Nanobody mutations against a TRASH domain protein

The target is a TRASH domain-containing protein from the Terrabacteria group, and the sequence used may be just one domain of it. The binding site combines a lysine-rich helical stretch near the C-terminus with neighbouring loops.

Target sequence: MGKTIALAVMAAFLAGGALAGPKDKSKPIAKLTEVTVCPMMGNKVVGQGGGTATFKNYRVHFCCSGCKPAFETLTAAEKERKIKIALKKQNKKS

Starting nanobody: QVQLVESGGGLVQAGGSLRLSCAASGNIGEILGVGWYRQTPGSQRELVATIDGDDIDNAGNTNYVDSVKGRFTISGDNAKNTVYLQMSSLKPEDTAVYYCNLATYDDEDDSFAEYWGQGTQVTVSS

Residues are numbered sequentially along each chain, not by an antibody scheme. At the start, binder E30 forms a salt bridge with target K92, while binder D52 and D54 pair with target K88. Binder Y37 and N101 hydrogen-bond to target R81, and binder L32 and A103 rest against target I85.

Every structure here, like every gain, loss or tie, is a computational estimate rather than a measurement. Each mutant is made from and compared with the working design, the best so far.

1. Is the A103L, F112Y mutant a stronger or weaker binder than the starting design? Far weaker, by prediction. In CDR3, A103 originally sits against target I85, and F112 against target K89 and K92. Both replacements add bulk, but the mutant cannot be placed reliably on the target, so there are no new contacts to explain the loss.

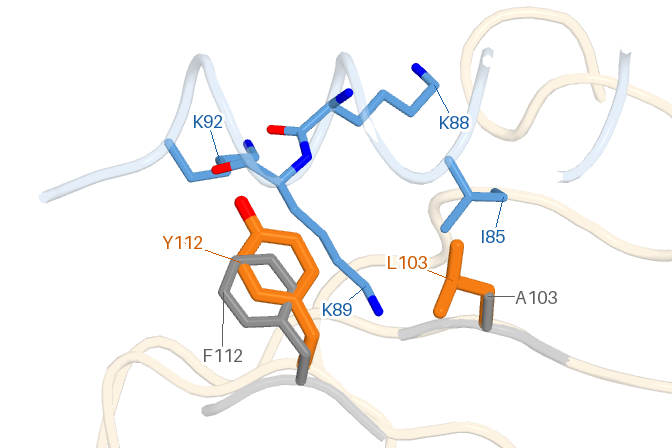
A103L and F112Y are overlaid on the earlier pose near target I85, K89 and K92, with old side chains gray, new ones orange and target residues blue. The close-ups each come from a single predicted structure, whose polar contacts are dashed; a bond that most other predictions lack is treated as absent in the text.

2. Do T50D and D110G loosen the binder's hold? No, the predicted hold becomes firmer. In CDR2, D50 keeps the threonine's contact with target R81 and adds a salt bridge to target K84, a plausible benefit of placing an acid beside two basic residues. CDR3 position 110 only grazes the target's tail before and after, while binder Y105 gains a hydrogen bond to the backbone of target K93. Both mutations enter the working design.

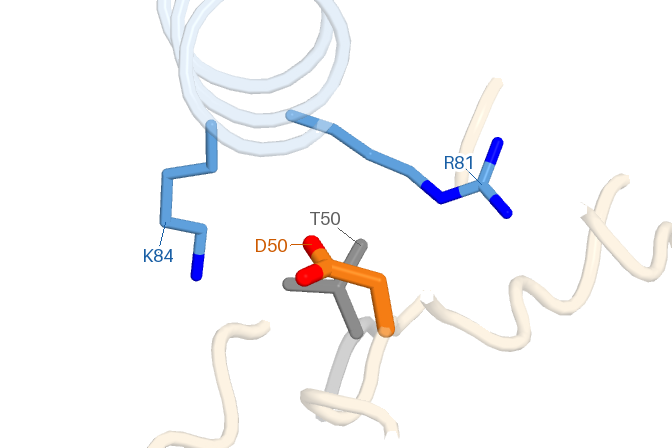
T50D is shown beside target R81 and K84.

3. Could G110L with F112Y weaken the interaction? Yes, it is predicted to. L110 merely brushes target K89, so its hydrophobic side chain finds little to cover. Residue 112 leaves target K89, K92 and S94 and lies against G42 and I85 instead, apparently a poor exchange.

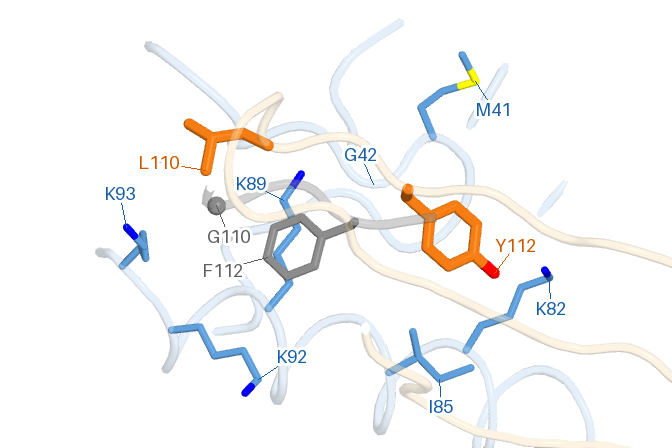
G110L and F112Y appear with target G42, I85, K89 and K92.

4. How does E30Y with F112E look for binding? Poor: predicted binding deteriorates sharply. In CDR1, Y30 gives up the salt bridge to target K92, though it lies against K88 and K92 and hydrogen-bonds to K88. E112 pairs with target K89 but loses the ring's contacts with K92 and S94, and binder Y105 loses its backbone hydrogen bond to the target. A new charge pair does not guarantee a net gain.

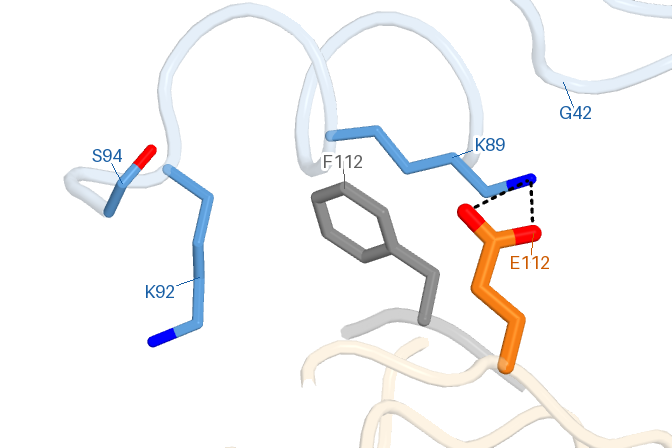
F112E is shown near target K89, K92 and S94.

5. Is the Y105V, G110D mutant stronger or weaker than the working design? Neither, it is predicted to be about on par. V105 touches target K89 and K92 but lacks the tyrosine's contact and hydrogen bond with K93. The restored D110 forms a salt bridge with target K92, which may offset that loss. Neither mutation is kept.

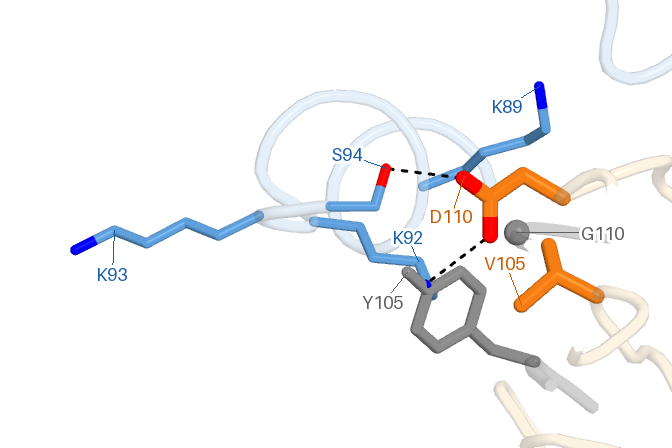
Y105V and G110D appear with target K89, K92 and K93.

6. Do E30D, G33L and F112M reduce the binder's grip? Yes, the modelled grip is reduced. The shorter D30 loses the bridge to target K92 and finds no lasting partner. In CDR1, L33 leans on target K84, where glycine only skimmed R81. M112 reaches the target's P39 to G42 loop as well as I85, A86 and K89. However, the binder shifts, and its framework L47 comes away from target A77, E78 and R81, which may outweigh the new contacts.

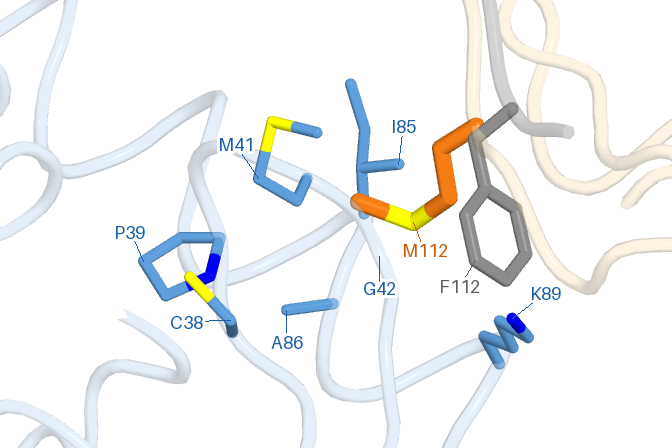
F112M is shown near target P39, M41, G42 and I85, with the old binder overlaid on the new pose.

7. Could D52N with Y105Q weaken the interaction? Yes, the prediction is much weaker, with no dependable binding geometry. N52 lacks the charge that paired with target K88, and Q105 lacks the ring that lay along target K92 and K93. Since the Y105V mutant held level, the missing charge is a reasonable suspect, though it is not tested alone.

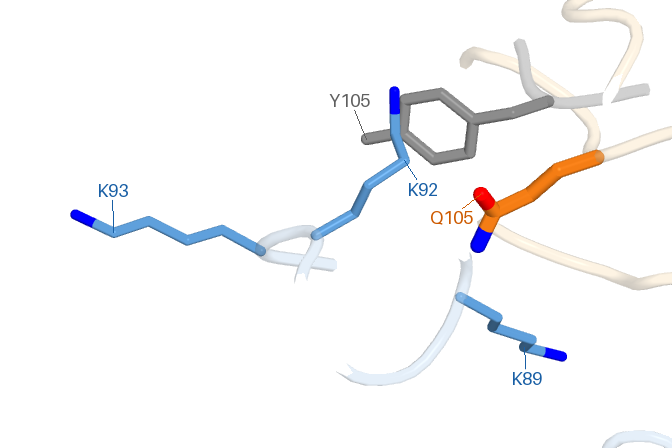
Y105Q is shown near target K89, K92 and K93.

8. How do V34T, D50T and Y105V look together? Poor, with far worse predicted binding and no trustworthy pose. V34, in CDR1, hardly meets target R81, while returning position 50 to threonine removes the acid that bridged to target K84. Y105V was tolerated earlier, but D110 accompanied it then, so any of the three could contribute.

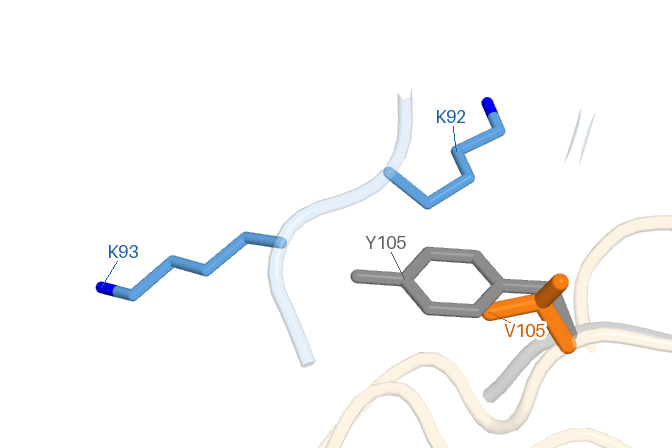
Y105V is overlaid on the earlier pose beside target K92 and K93.

9. Is the A103W, G110D, F112T mutant a stronger or weaker binder? Stronger, according to the prediction. W103 spans target M41 and I85, where alanine reached only I85, so its broad ring seems to suit this hydrophobic patch. D110, replacing a glycine with little contact, forms a salt bridge with target K44 and a backbone hydrogen bond to K89. T112 stays against target K89, leaves K92 and S94, and hydrogen-bonds to the backbone of G42. The three may cooperate to engage the target's loop, and all join the working design.

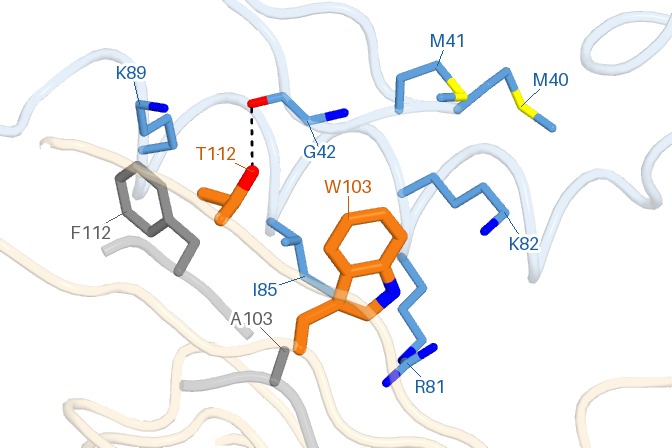
A103W and F112T appear with target M41, G42, I85 and K89.

10. Do D54T and E114R loosen the hold? Yes, the predicted hold is greatly reduced, and no convincing complex emerges. D54 in CDR2 paired with target K88, and E114 in CDR3 with target K82. Threonine cannot make a salt bridge, and arginine would probably be repelled by the lysine.

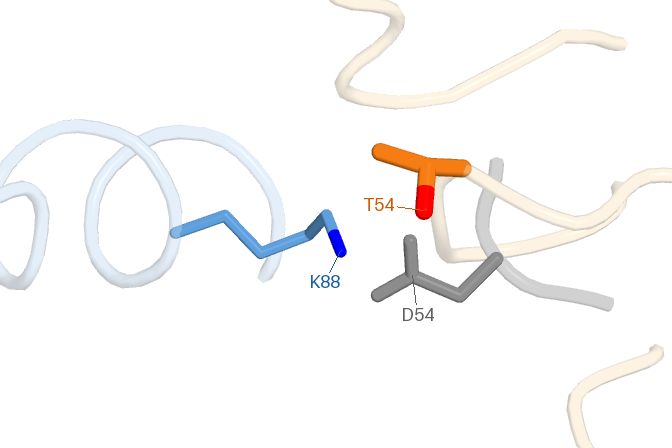
D54T is overlaid on the earlier pose beside target K88.

11. Could G33P with S111Y weaken the interaction? Yes, severely in the model, which leaves the binder's position uncertain. G33 and CDR3's S111 only graze target R81 and K89, respectively, so lost contacts do not explain the result. Proline may distort CDR1, or tyrosine may crowd the interface.

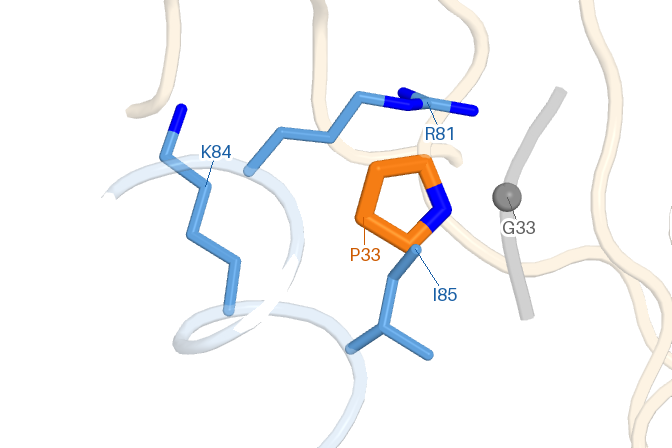
G33P is shown near target R81, K84 and I85.

12. How does D50N with D52T look for binding? Poor: predicted binding falls steeply, and no reliable arrangement is found. These CDR2 aspartates bridged to target K84 and K88. Both replacements can hydrogen-bond, and asparagine nearly matches aspartate in shape, which suggests that negative charge matters at one or both positions.

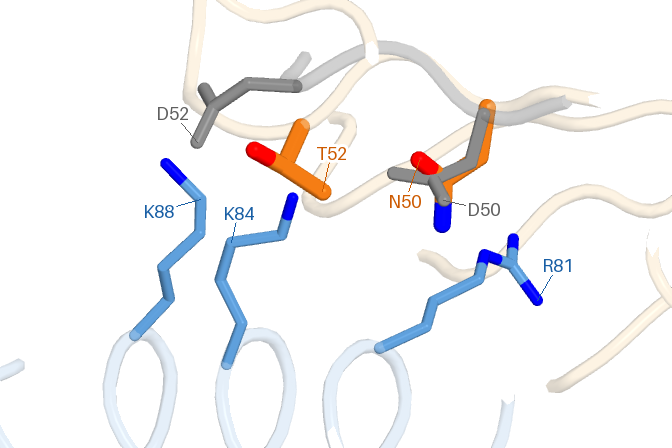
D50N and D52T are overlaid on the earlier pose near target R81, K84 and K88.

13. Is the Y105F, T112F mutant stronger or weaker than the working design? It is predicted to be weaker. F105 keeps target K92 but loses K89. F112 lies along target K89, K92 and K93, giving up the threonine's hydrogen bond to G42. Binder W103 also parts from target M41, so CDR3 seems to be letting go of the target's loop.

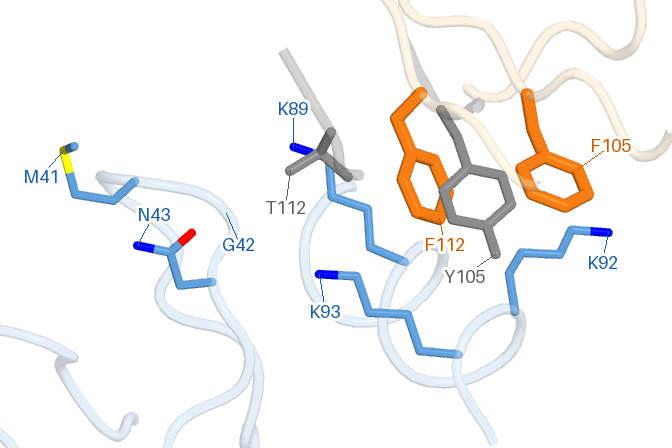
Y105F and T112F appear with target M41, G42, K89 and K92.

14. Do D50T, D110G and T112V reduce the binder's hold? Yes, the computed hold drops drastically, with no credible pose. The acids that paired with target K84 and K44 are both gone. Valine resembles threonine in shape but has no hydroxyl to offer the backbone of target G42. These losses cannot be weighed separately.

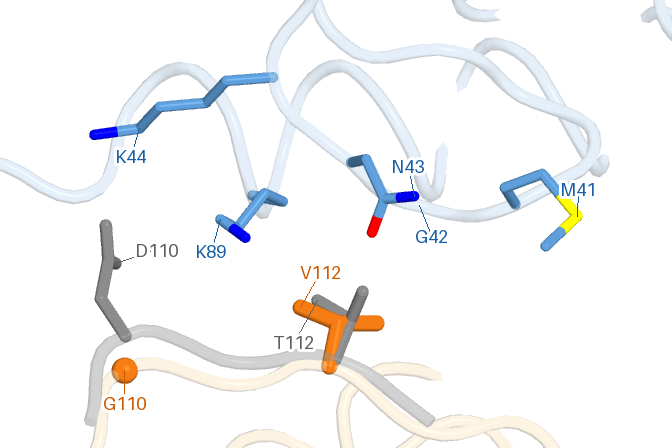
D110G and T112V are overlaid on the earlier pose near target G42, K44 and K89.

15. Could G35D, Y105T and D110S weaken the interaction? Yes, they are expected to weaken it greatly, and the binder has no well-defined placement. S110 lacks the charge that paired with target K44, and T105 offers less surface than the ring that lay against target K89 and K92. An acid might seem suited to CDR1 position 35, close to target R81, but there may be little room beyond glycine.

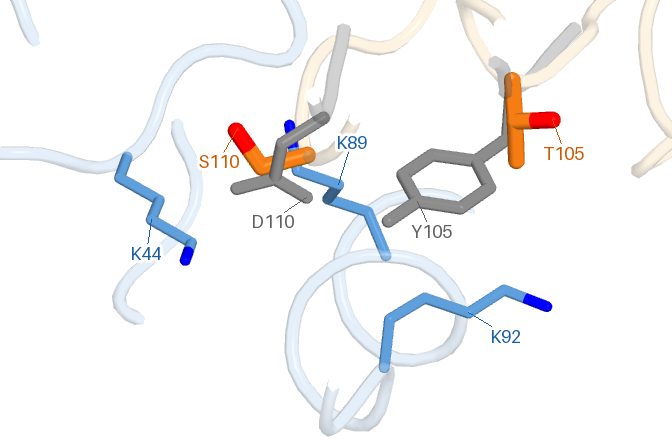
Y105T and D110S are overlaid on the earlier pose near target K44, K89 and K92.

16. How do G35M, W103N and Y105R look for binding? Poor, as predicted binding declines by a wide margin. M35 presses on target R81 and I85, where glycine scarcely touched R81. N103 keeps target I85 and hydrogen-bonds to K89 but loses M41. R105 trades packing on target K89 and K92 for a hydrogen bond to the backbone of K88, bringing positive charge among lysines. The binder shifts, losing the links from its E30 to target K92 and its Y37 to target R81, which may account for some of the decline.

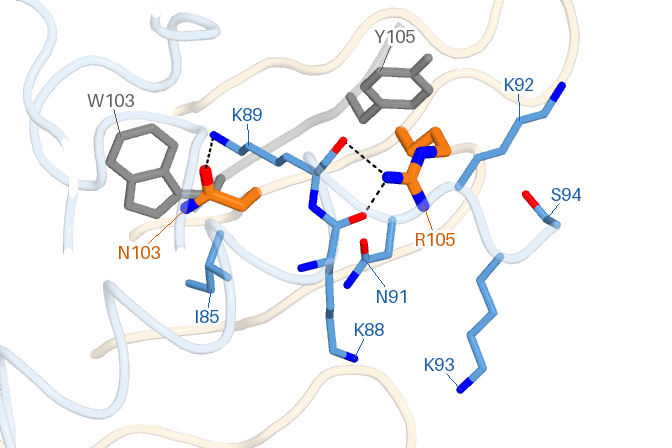
W103N and Y105R appear with target I85, K88, K89 and K92.

The best design overall is mutant 9. It differs from the start by T50D, A103W and F112T, with position 110 back at its original aspartate. Its predicted binding is far better than the starting design's, and its interface is modelled with confidence.

Final nanobody: QVQLVESGGGLVQAGGSLRLSCAASGNIGEILGVGWYRQTPGSQRELVADIDGDDIDNAGNTNYVDSVKGRFTISGDNAKNTVYLQMSSLKPEDTAVYYCNLWTYDDEDDSTAEYWGQGTQVTVSS

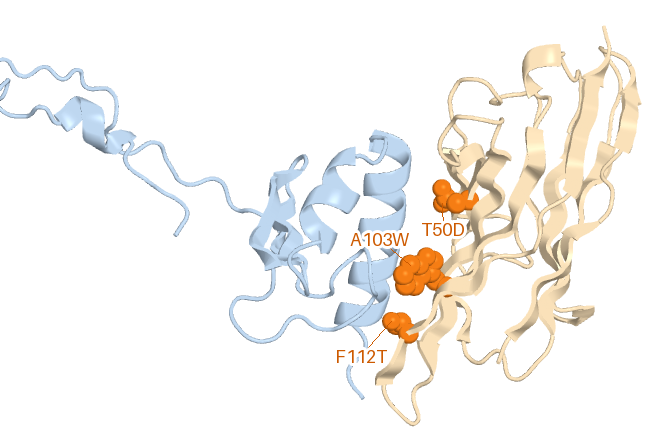
The final complex shows the target in pale blue and the binder in pale orange, with side chains that differ from the start as orange spheres.

Because the mutations come in groups, preferences at single positions remain inferences. Above all, the predictions favor acidic binder residues facing the target's lysines: E30 for K92, D50 for K84, D52 and D54 for K88, D110 for K44, and E114 for K82. They also favor a broad aromatic side chain at binder position 103, covering target M41 and I85, and a small hydroxyl-bearing one at 112, reaching the backbone of target G42. Binder Y105 lies along target K89 and K92, though valine is tolerated in one combination. Binder L32 covers target I85 and K88, while Y37, L47 and N101 hold the region around target R81.

The predictions argue against neutralizing the CDR2 acids, adding positive charge near the target's lysines, replacing the glycines at binder positions 33 and 35, or pursuing extra contacts that shift the binder away from those it already has.